The target is the beta-lactamase hydrolase-like protein phosphatase-like domain-containing protein.

Target sequence: MDIRQLTPDFAVSPQIDPTDVPQIAAAGFKTVVCNRPDEEVPVELGFETMKIAVEAAGLTFINLPATHQTLSLNMAQHQASLVDDAGGPVLAYCASGTRSSIIWSFGMAGRLPTDEIISATTKAGYQLGQMRPQLDAIAAQ

Starting minibinder: MSEKLRAFKEELPKYANKEITDEEYKSIAIKYLGSKPSDIQGAFRVDKDEFALVYKGKIYFATIVDGKIIIN

Folding the sequences together gives this model.
């Protein structure tokens, strides 16, 4: 299990499986967000299987798959508000954690300085500097 | 774009375990997908089996799963 902390209340990770969920719960997470589309994984890692495992551990599960059709500022702002309202730490995952980190970055644009967003993702091991123009454009809205 | 997408899908797995620069990845994407370089606003590897492409204003993710490419 590879947890990449972005803020005290939000972390990302690569793909997880049902056997990781007790450890995620023990780490203090309250909500798990799946950003990975089902067509990328076998059925035993699909969102329905993961939902069952997450809820059996007493956590909230949310499926928000990220594709070129769904990844938008609206989706990112929606995920940010879910984090704001979660009442405890949130873990989001995808294949590598990169899509989850981009969604977080877009959702925080204009709420945090762009340099702080890029610093957080870099410290977590994600090289998202090429996204600076997009983050600045969102912040200037 | 399905024939160009097929060629790109066949080419990209050859780079799964190689260190390539973002500019090299952009060049590969232009060769197989782009009608012009300005259609590609960004191109970079995000993990050993995952690549990101900003193409005509949308972000695509090419993931290599069991030797096959899934693009979302």
């Amino acid at each position: 299990m590879d947890i990449r902390q972005l803020t005290p209340d939000f972390a990302v990770s690569p793909q997880i499986d049902p056997t990781d969920v007790p450890q995620i719960a023990a780490a203090g997470f309250k909500t798990v967000v799946c950003n990975r589309p089902d067509e990328e994984v076998p059925v035993e890692l699909g969102f329905e299987t993961m939902k069952i495992a997450v809820e059996a551990a007493g956590l909230t599960f949310i499926n928000l798959p990220a594709t070129h059709q769904t990844l938008s500022l609206n989706m990112a702002q929606h995920q940010a508000s879910l984090v704001d309202d979660a009442g405890g730490p949130v873990l989001a995952y995808c294949a590598s954690g990169t899509r989850s980190s981009i969604i977080w970055s877009f959702g925080m644009a204009g709420r945090l300085p762009t340099d702080e967003i890029i610093s957080a993702t870099t410290k977590a091991g994600y090289q998202l500097g090429q996204m600076r123009p997009q983050l600045d454009a969102i912040a200037a809205q | 774009m399905s024939e160009k997408l097929r060629a790109f899908k066949e080419e990209l797995p050859k780079y799964a375990n190689k260190e390539i620069t973002d500019e090299e990845y952009k060049s590969i994407a232009i060769k197989y997908l782009g009608s012009k370089p300005s259609d590609i606003q960004g191109a970079f590897r995000v993990d050993k089996d995952e690549f990101a492409l900003v193409y005509k204003g949308k972000i695509y993710f090419a993931t290599i799963v069991d030797g096959k490419i899934i693009i979302n």

No binder described here was made or tested; all structures and binding effects are predictions.

The first mutant is F61→V + I70→G, in strands 3 and 4 of the binder. The starting design cannot be placed reliably on the target, so the old contacts are unknown. In summary, the prediction is a setback. The mutant has no dependable placement either, though both substitutions remove nonpolar surface that could matter for packing. The start remains the current lead.

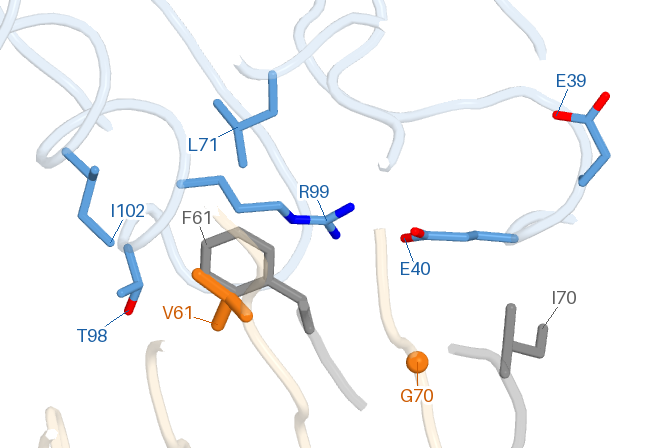
F61→V + I70→G, with old side chains gray, new ones orange and target residues, including E39, E40, L71 and R99, blue. Here and below, any dashes link polar atoms that lie close in one sampled model; the text follows the consensus of the predictions, so the two can differ.

V46→F + E50→G alters strands 1 and 2, again at positions with unknown partners. Once these substitutions are made, the modelled interaction is undermined. No reliable contacts explain this, but glycine generally suits strands poorly, and here it also removes a negative charge.

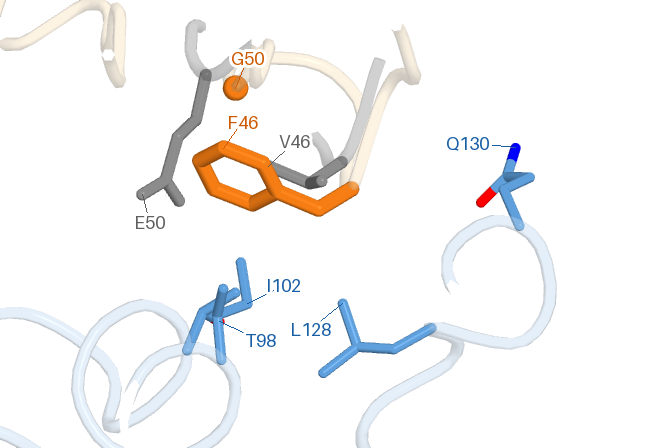
V46→F + E50→G near target T98, I102, L128 and Q130, with the old binder overlaid on the new pose.

F44→I + F61→Y replaces a ring in strand 1 and adds a hydroxyl to one in strand 3, neither with assignable contacts. The pair seems to hurt predicted binding. The complex stays uncertain, leaving the cause open.

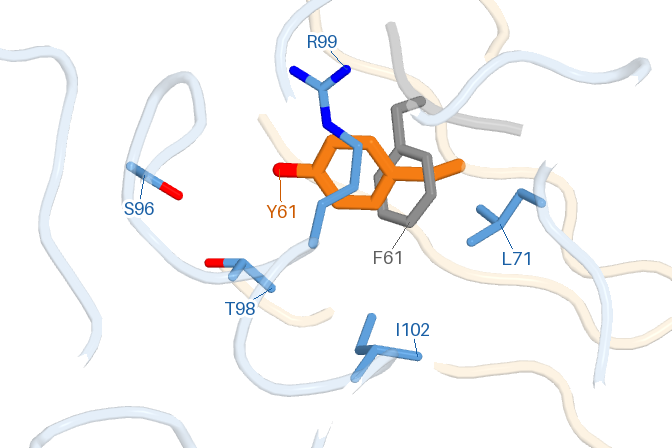
F61→Y among target L71, R99 and I102.

E50→Y + F61→E trades an acid for an aromatic in strand 2 and does the reverse in strand 3, with the original partners still undefined. The computed result is probably a worse binder. With no trustworthy geometry, neither substitution can be singled out.

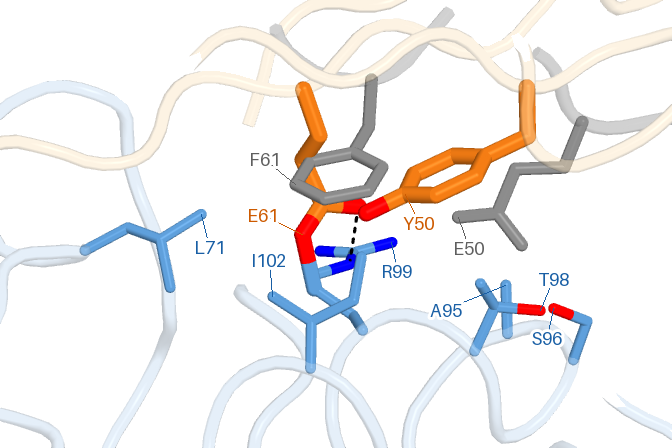
E50→Y + F61→E beside target L71, S96 and R99.

P13→Q + V46→L removes a proline from helix 1 and lengthens a strand 1 side chain, both without known contacts. When these are introduced, predicted binding improves, and this mutant becomes the current lead. The binder now has a defined position, with L46 resting against T98 and I102 on a target helix, while Q13 makes no lasting contact. Leucine may reach this patch better than valine, and glutamine may steady the binder's helix, but their effects cannot be separated.

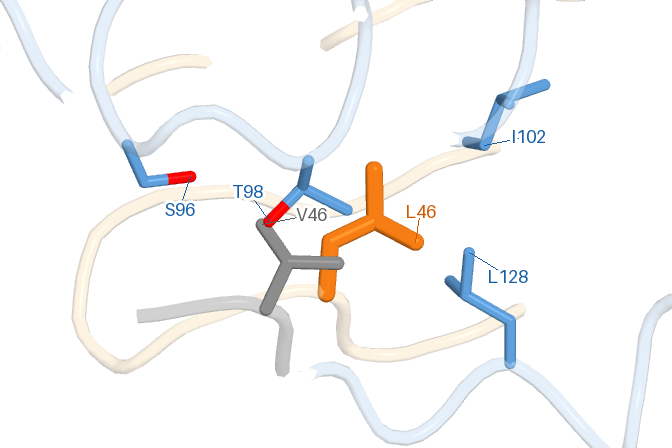
V46→L next to target T98 and I102.

In D47→N + F61→E, the outgoing aspartate lies against target S96 and the phenylalanine against target L71 and R99. The prediction amounts to a large setback, and the binder loses its defined position. Glutamate might seem a match for arginine, but the site probably favors a ring that can cover the leucine and the arginine's hydrocarbon stem.

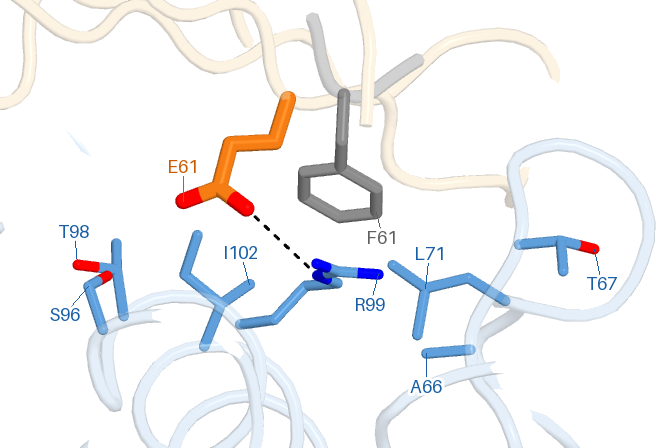
F61→E with target A66, L71 and R99.

D22→L + E50→D changes two acids. Binder D22, in helix 2, only grazes target Q130, whereas E50 hydrogen bonds to target S96 and lies along target R99, forming a salt bridge. With both changes made, the modelled interaction is severely undermined. No dependable complex remains. Aspartate keeps the charge but is one carbon shorter, so it may fail to reach both partners.

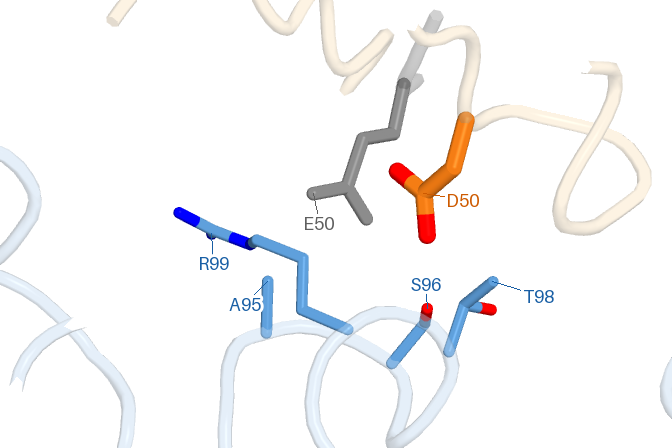
E50→D near target S96 and R99, with the mutant overlaid on the earlier design's pose.

I59→L + V65→I falls in strand 3, where I59 meets target L71 and F106, and V65 meets target E40. The pair seems to hurt predicted binding greatly, and new contacts cannot be assigned. Both positions stay hydrophobic, which suggests that shape matters: leucine moves a branch point, and isoleucine adds bulk.

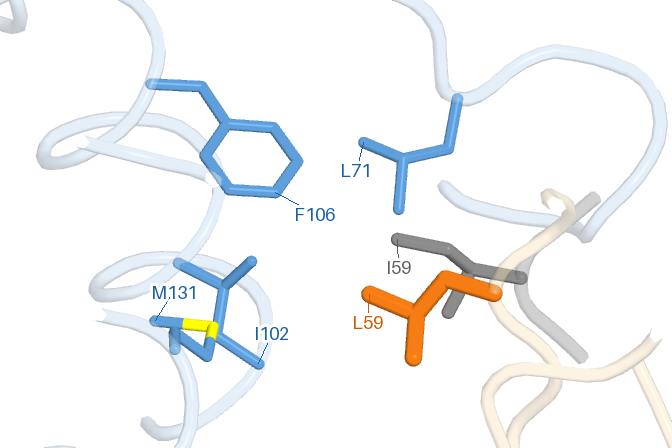
I59→L beside target L71, I102, F106 and M131.

L46→P + F61→V replaces the leucine touching target T98 and I102 and the ring touching target L71 and R99. By prediction, this is probably a worse binder. Its placement is unresolved. Proline may distort strand 1 because it cannot donate a backbone hydrogen bond, while valine offers less reach than phenylalanine.

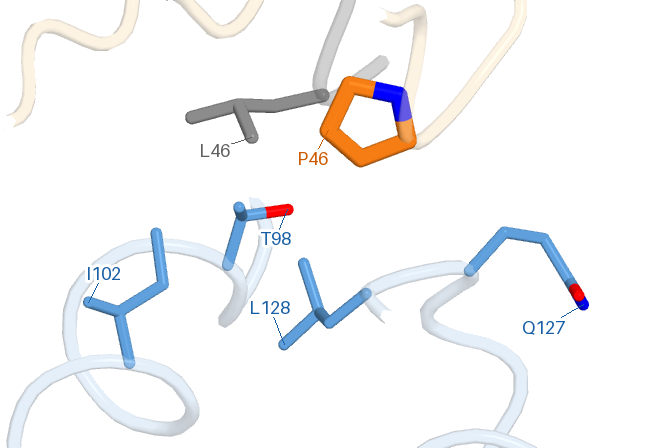
L46→P with target T98, I102, Q127 and L128.

E50→D + I59→Q shortens the acid that engages target S96 and R99, and puts an amide where isoleucine meets target L71 and F106. When the pair enters the current lead, computed binding is sharply weakened, with no clear docking arrangement. A polar group probably suits that greasy patch poorly. Both mutants carrying E50→D fare badly, although neither isolates it.

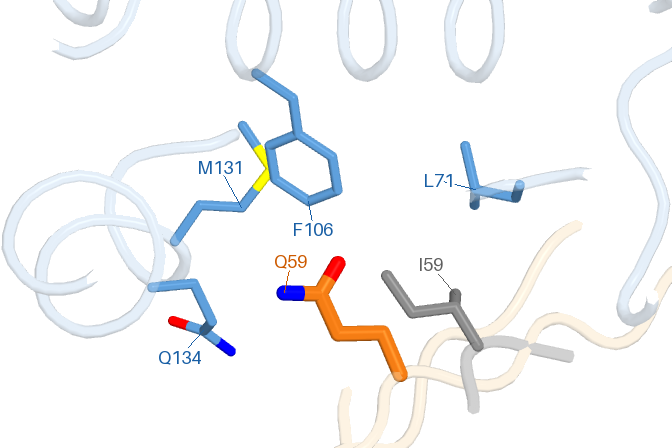
I59→Q near target L71, F106, M131 and Q134.

D47→S + A62→I changes the strand 1 aspartate lying against target S96 and a strand 3 alanine with no persistent target contact. The predicted verdict is an improvement, and both substitutions join the current lead. S47 only brushes target S96 and I62 gains no steady partner, but the backbone of binder L46 now hydrogen bonds to target T98. A smaller residue at 47 may let the strand settle, or isoleucine, which favors strands, may firm up the sheet.

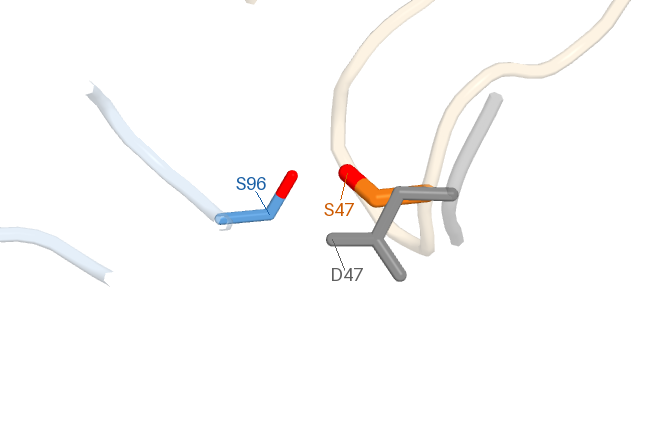
D47→S beside target S96.

I70→Y + N72→D moves to strand 4. Binder I70 sits against target E39 and E40. N72 touches target P37 and T67, hydrogen bonds to target E40, and pairs backbone to backbone with target H68. Once these substitutions are made, the predicted interaction is badly undermined and the binder's position becomes uncertain. Aspartate likely replaces a hydrogen bond donor with a charge that repels E40, and tyrosine may be too bulky.

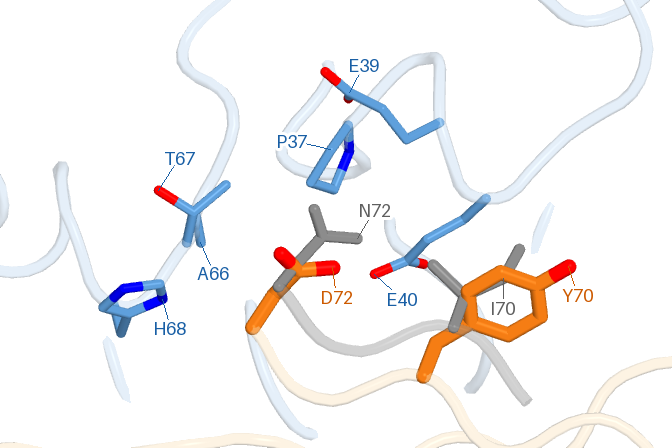
I70→Y + N72→D among target P37, E39, E40, T67 and H68.

F44→S + Y60→L removes two rings, the first resting on target Q130 and the second, in strand 3, on target H68. This appears to do great harm to modelled binding. No reliable contacts emerge. Flat aromatic faces pack well against amides and histidine rings, and serine and leucine probably cannot supply the same surface.

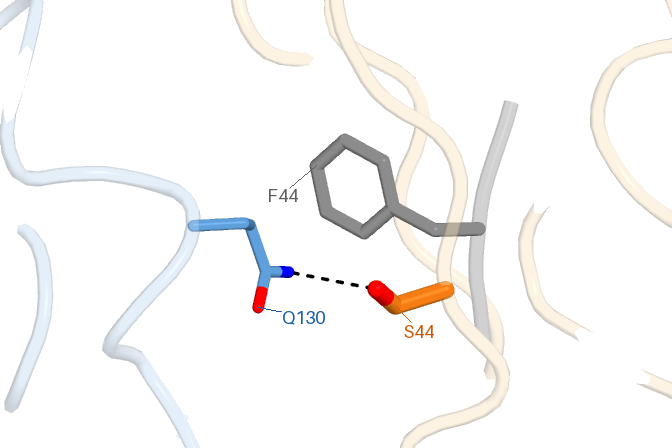
F44→S next to target Q130.

I70→E + N72→Q charges the position beside target E39 and E40 and lengthens the amide that bonds to E40 near target P37, T67 and H68. The likely result is a far worse binder, as computed. It has no settled placement. A glutamate facing two others would be expected to repel them, and glutamine may overshoot the asparagine's hydrogen bond.

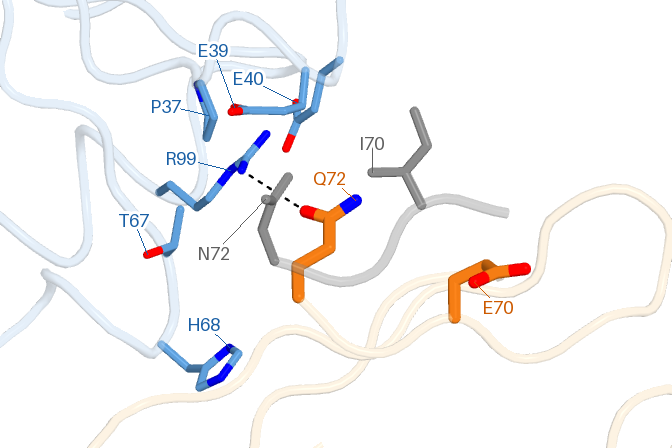
I70→E + N72→Q with target P37, E39, E40 and H68.

Y60→T + N72→T puts threonine at two positions that contact target H68, with N72 also reaching target P37, E40 and T67. When both are introduced, predicted binding is greatly weakened, and the complex is poorly defined. Threonine suits strands, but is probably too short to replace either the ring or the amide.

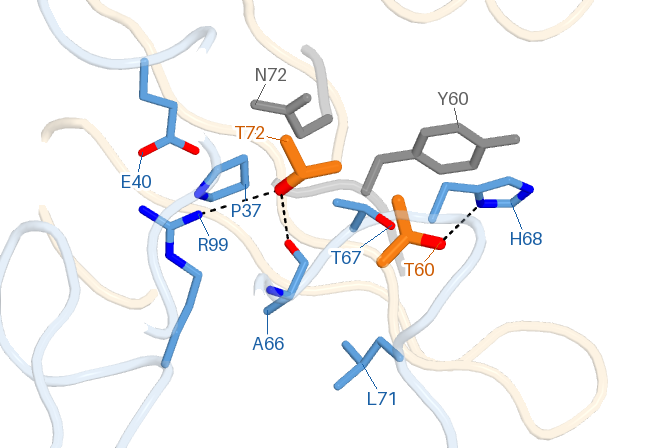
Y60→T + N72→T near target P37, E40, T67 and H68.

E19→G + K58→R changes a loop glutamate with no stable target contact and a strand 3 lysine that leans on target H68. In summary, the prediction is an improvement, and this mutant becomes the current lead. R58 keeps that packing and adds a hydrogen bond to the H68 backbone, while G19 has no steady partner and the backbone bond from binder L46 to target T98 is lost. Arginine's longer reach and extra donors plausibly explain the gain, though a contribution from glycine cannot be excluded.

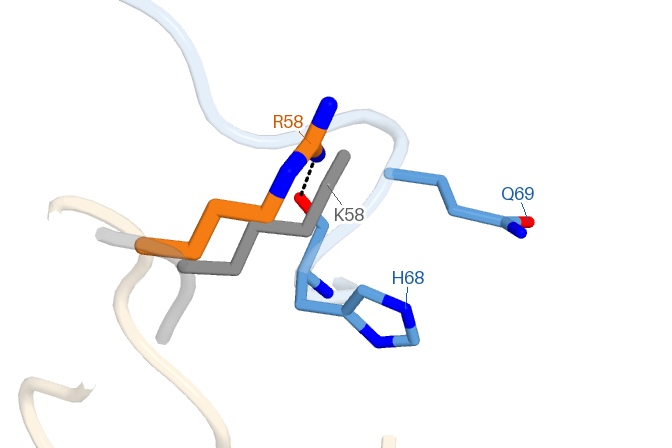
K58→R beside target H68 and Q69.

The best design overall carries P13→Q + E19→G + V46→L + D47→S + K58→R + A62→I. It is predicted to bind far better than the start, with a confidently modelled interface.

Final sequence: MSEKLRAFKEELQKYANKGITDEEYKSIAIKYLGSKPSDIQGAFRLSKDEFALVYKGRIYFITIVDGKIIIN

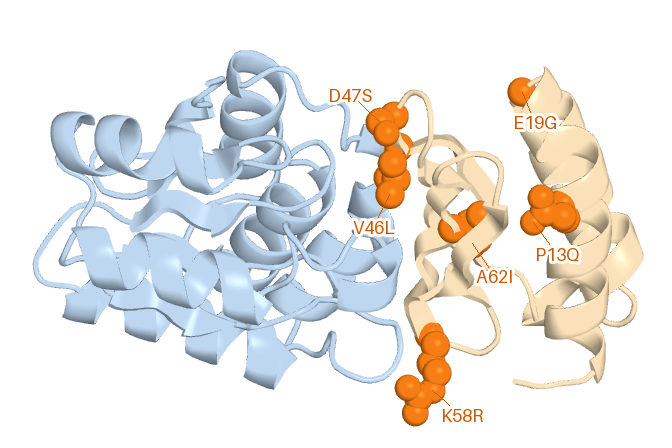
The whole final complex, with the target pale blue, the binder pale orange and side chains that differ from the start as orange spheres.

For this target, the predictions favor a binder whose strands present closely fitted nonpolar side chains: leucine at 46 against target T98 and I102, isoleucine at 59 against target L71 and F106, and phenylalanine at 61 against target A66, L71 and R99. A ring at 44 covers target Q130 and M131, and another at 60 covers target H68. Uncharged, branched T63, V65 and I70 gather around target E40, with I70 also reaching target E39.

The favored polar residues are glutamate at 50 for target S96 and R99, arginine at 58 for the backbone of target H68, and asparagine at 72 for target E40. Because the substitutions come in pairs, individual preferences remain inferences. With that caution, the predictions argue against acids at 61, 70 or 72, glycine or proline in the contacting strands, loss of the aromatic rings, and even modest changes of length or branching at 50, 59 and 72.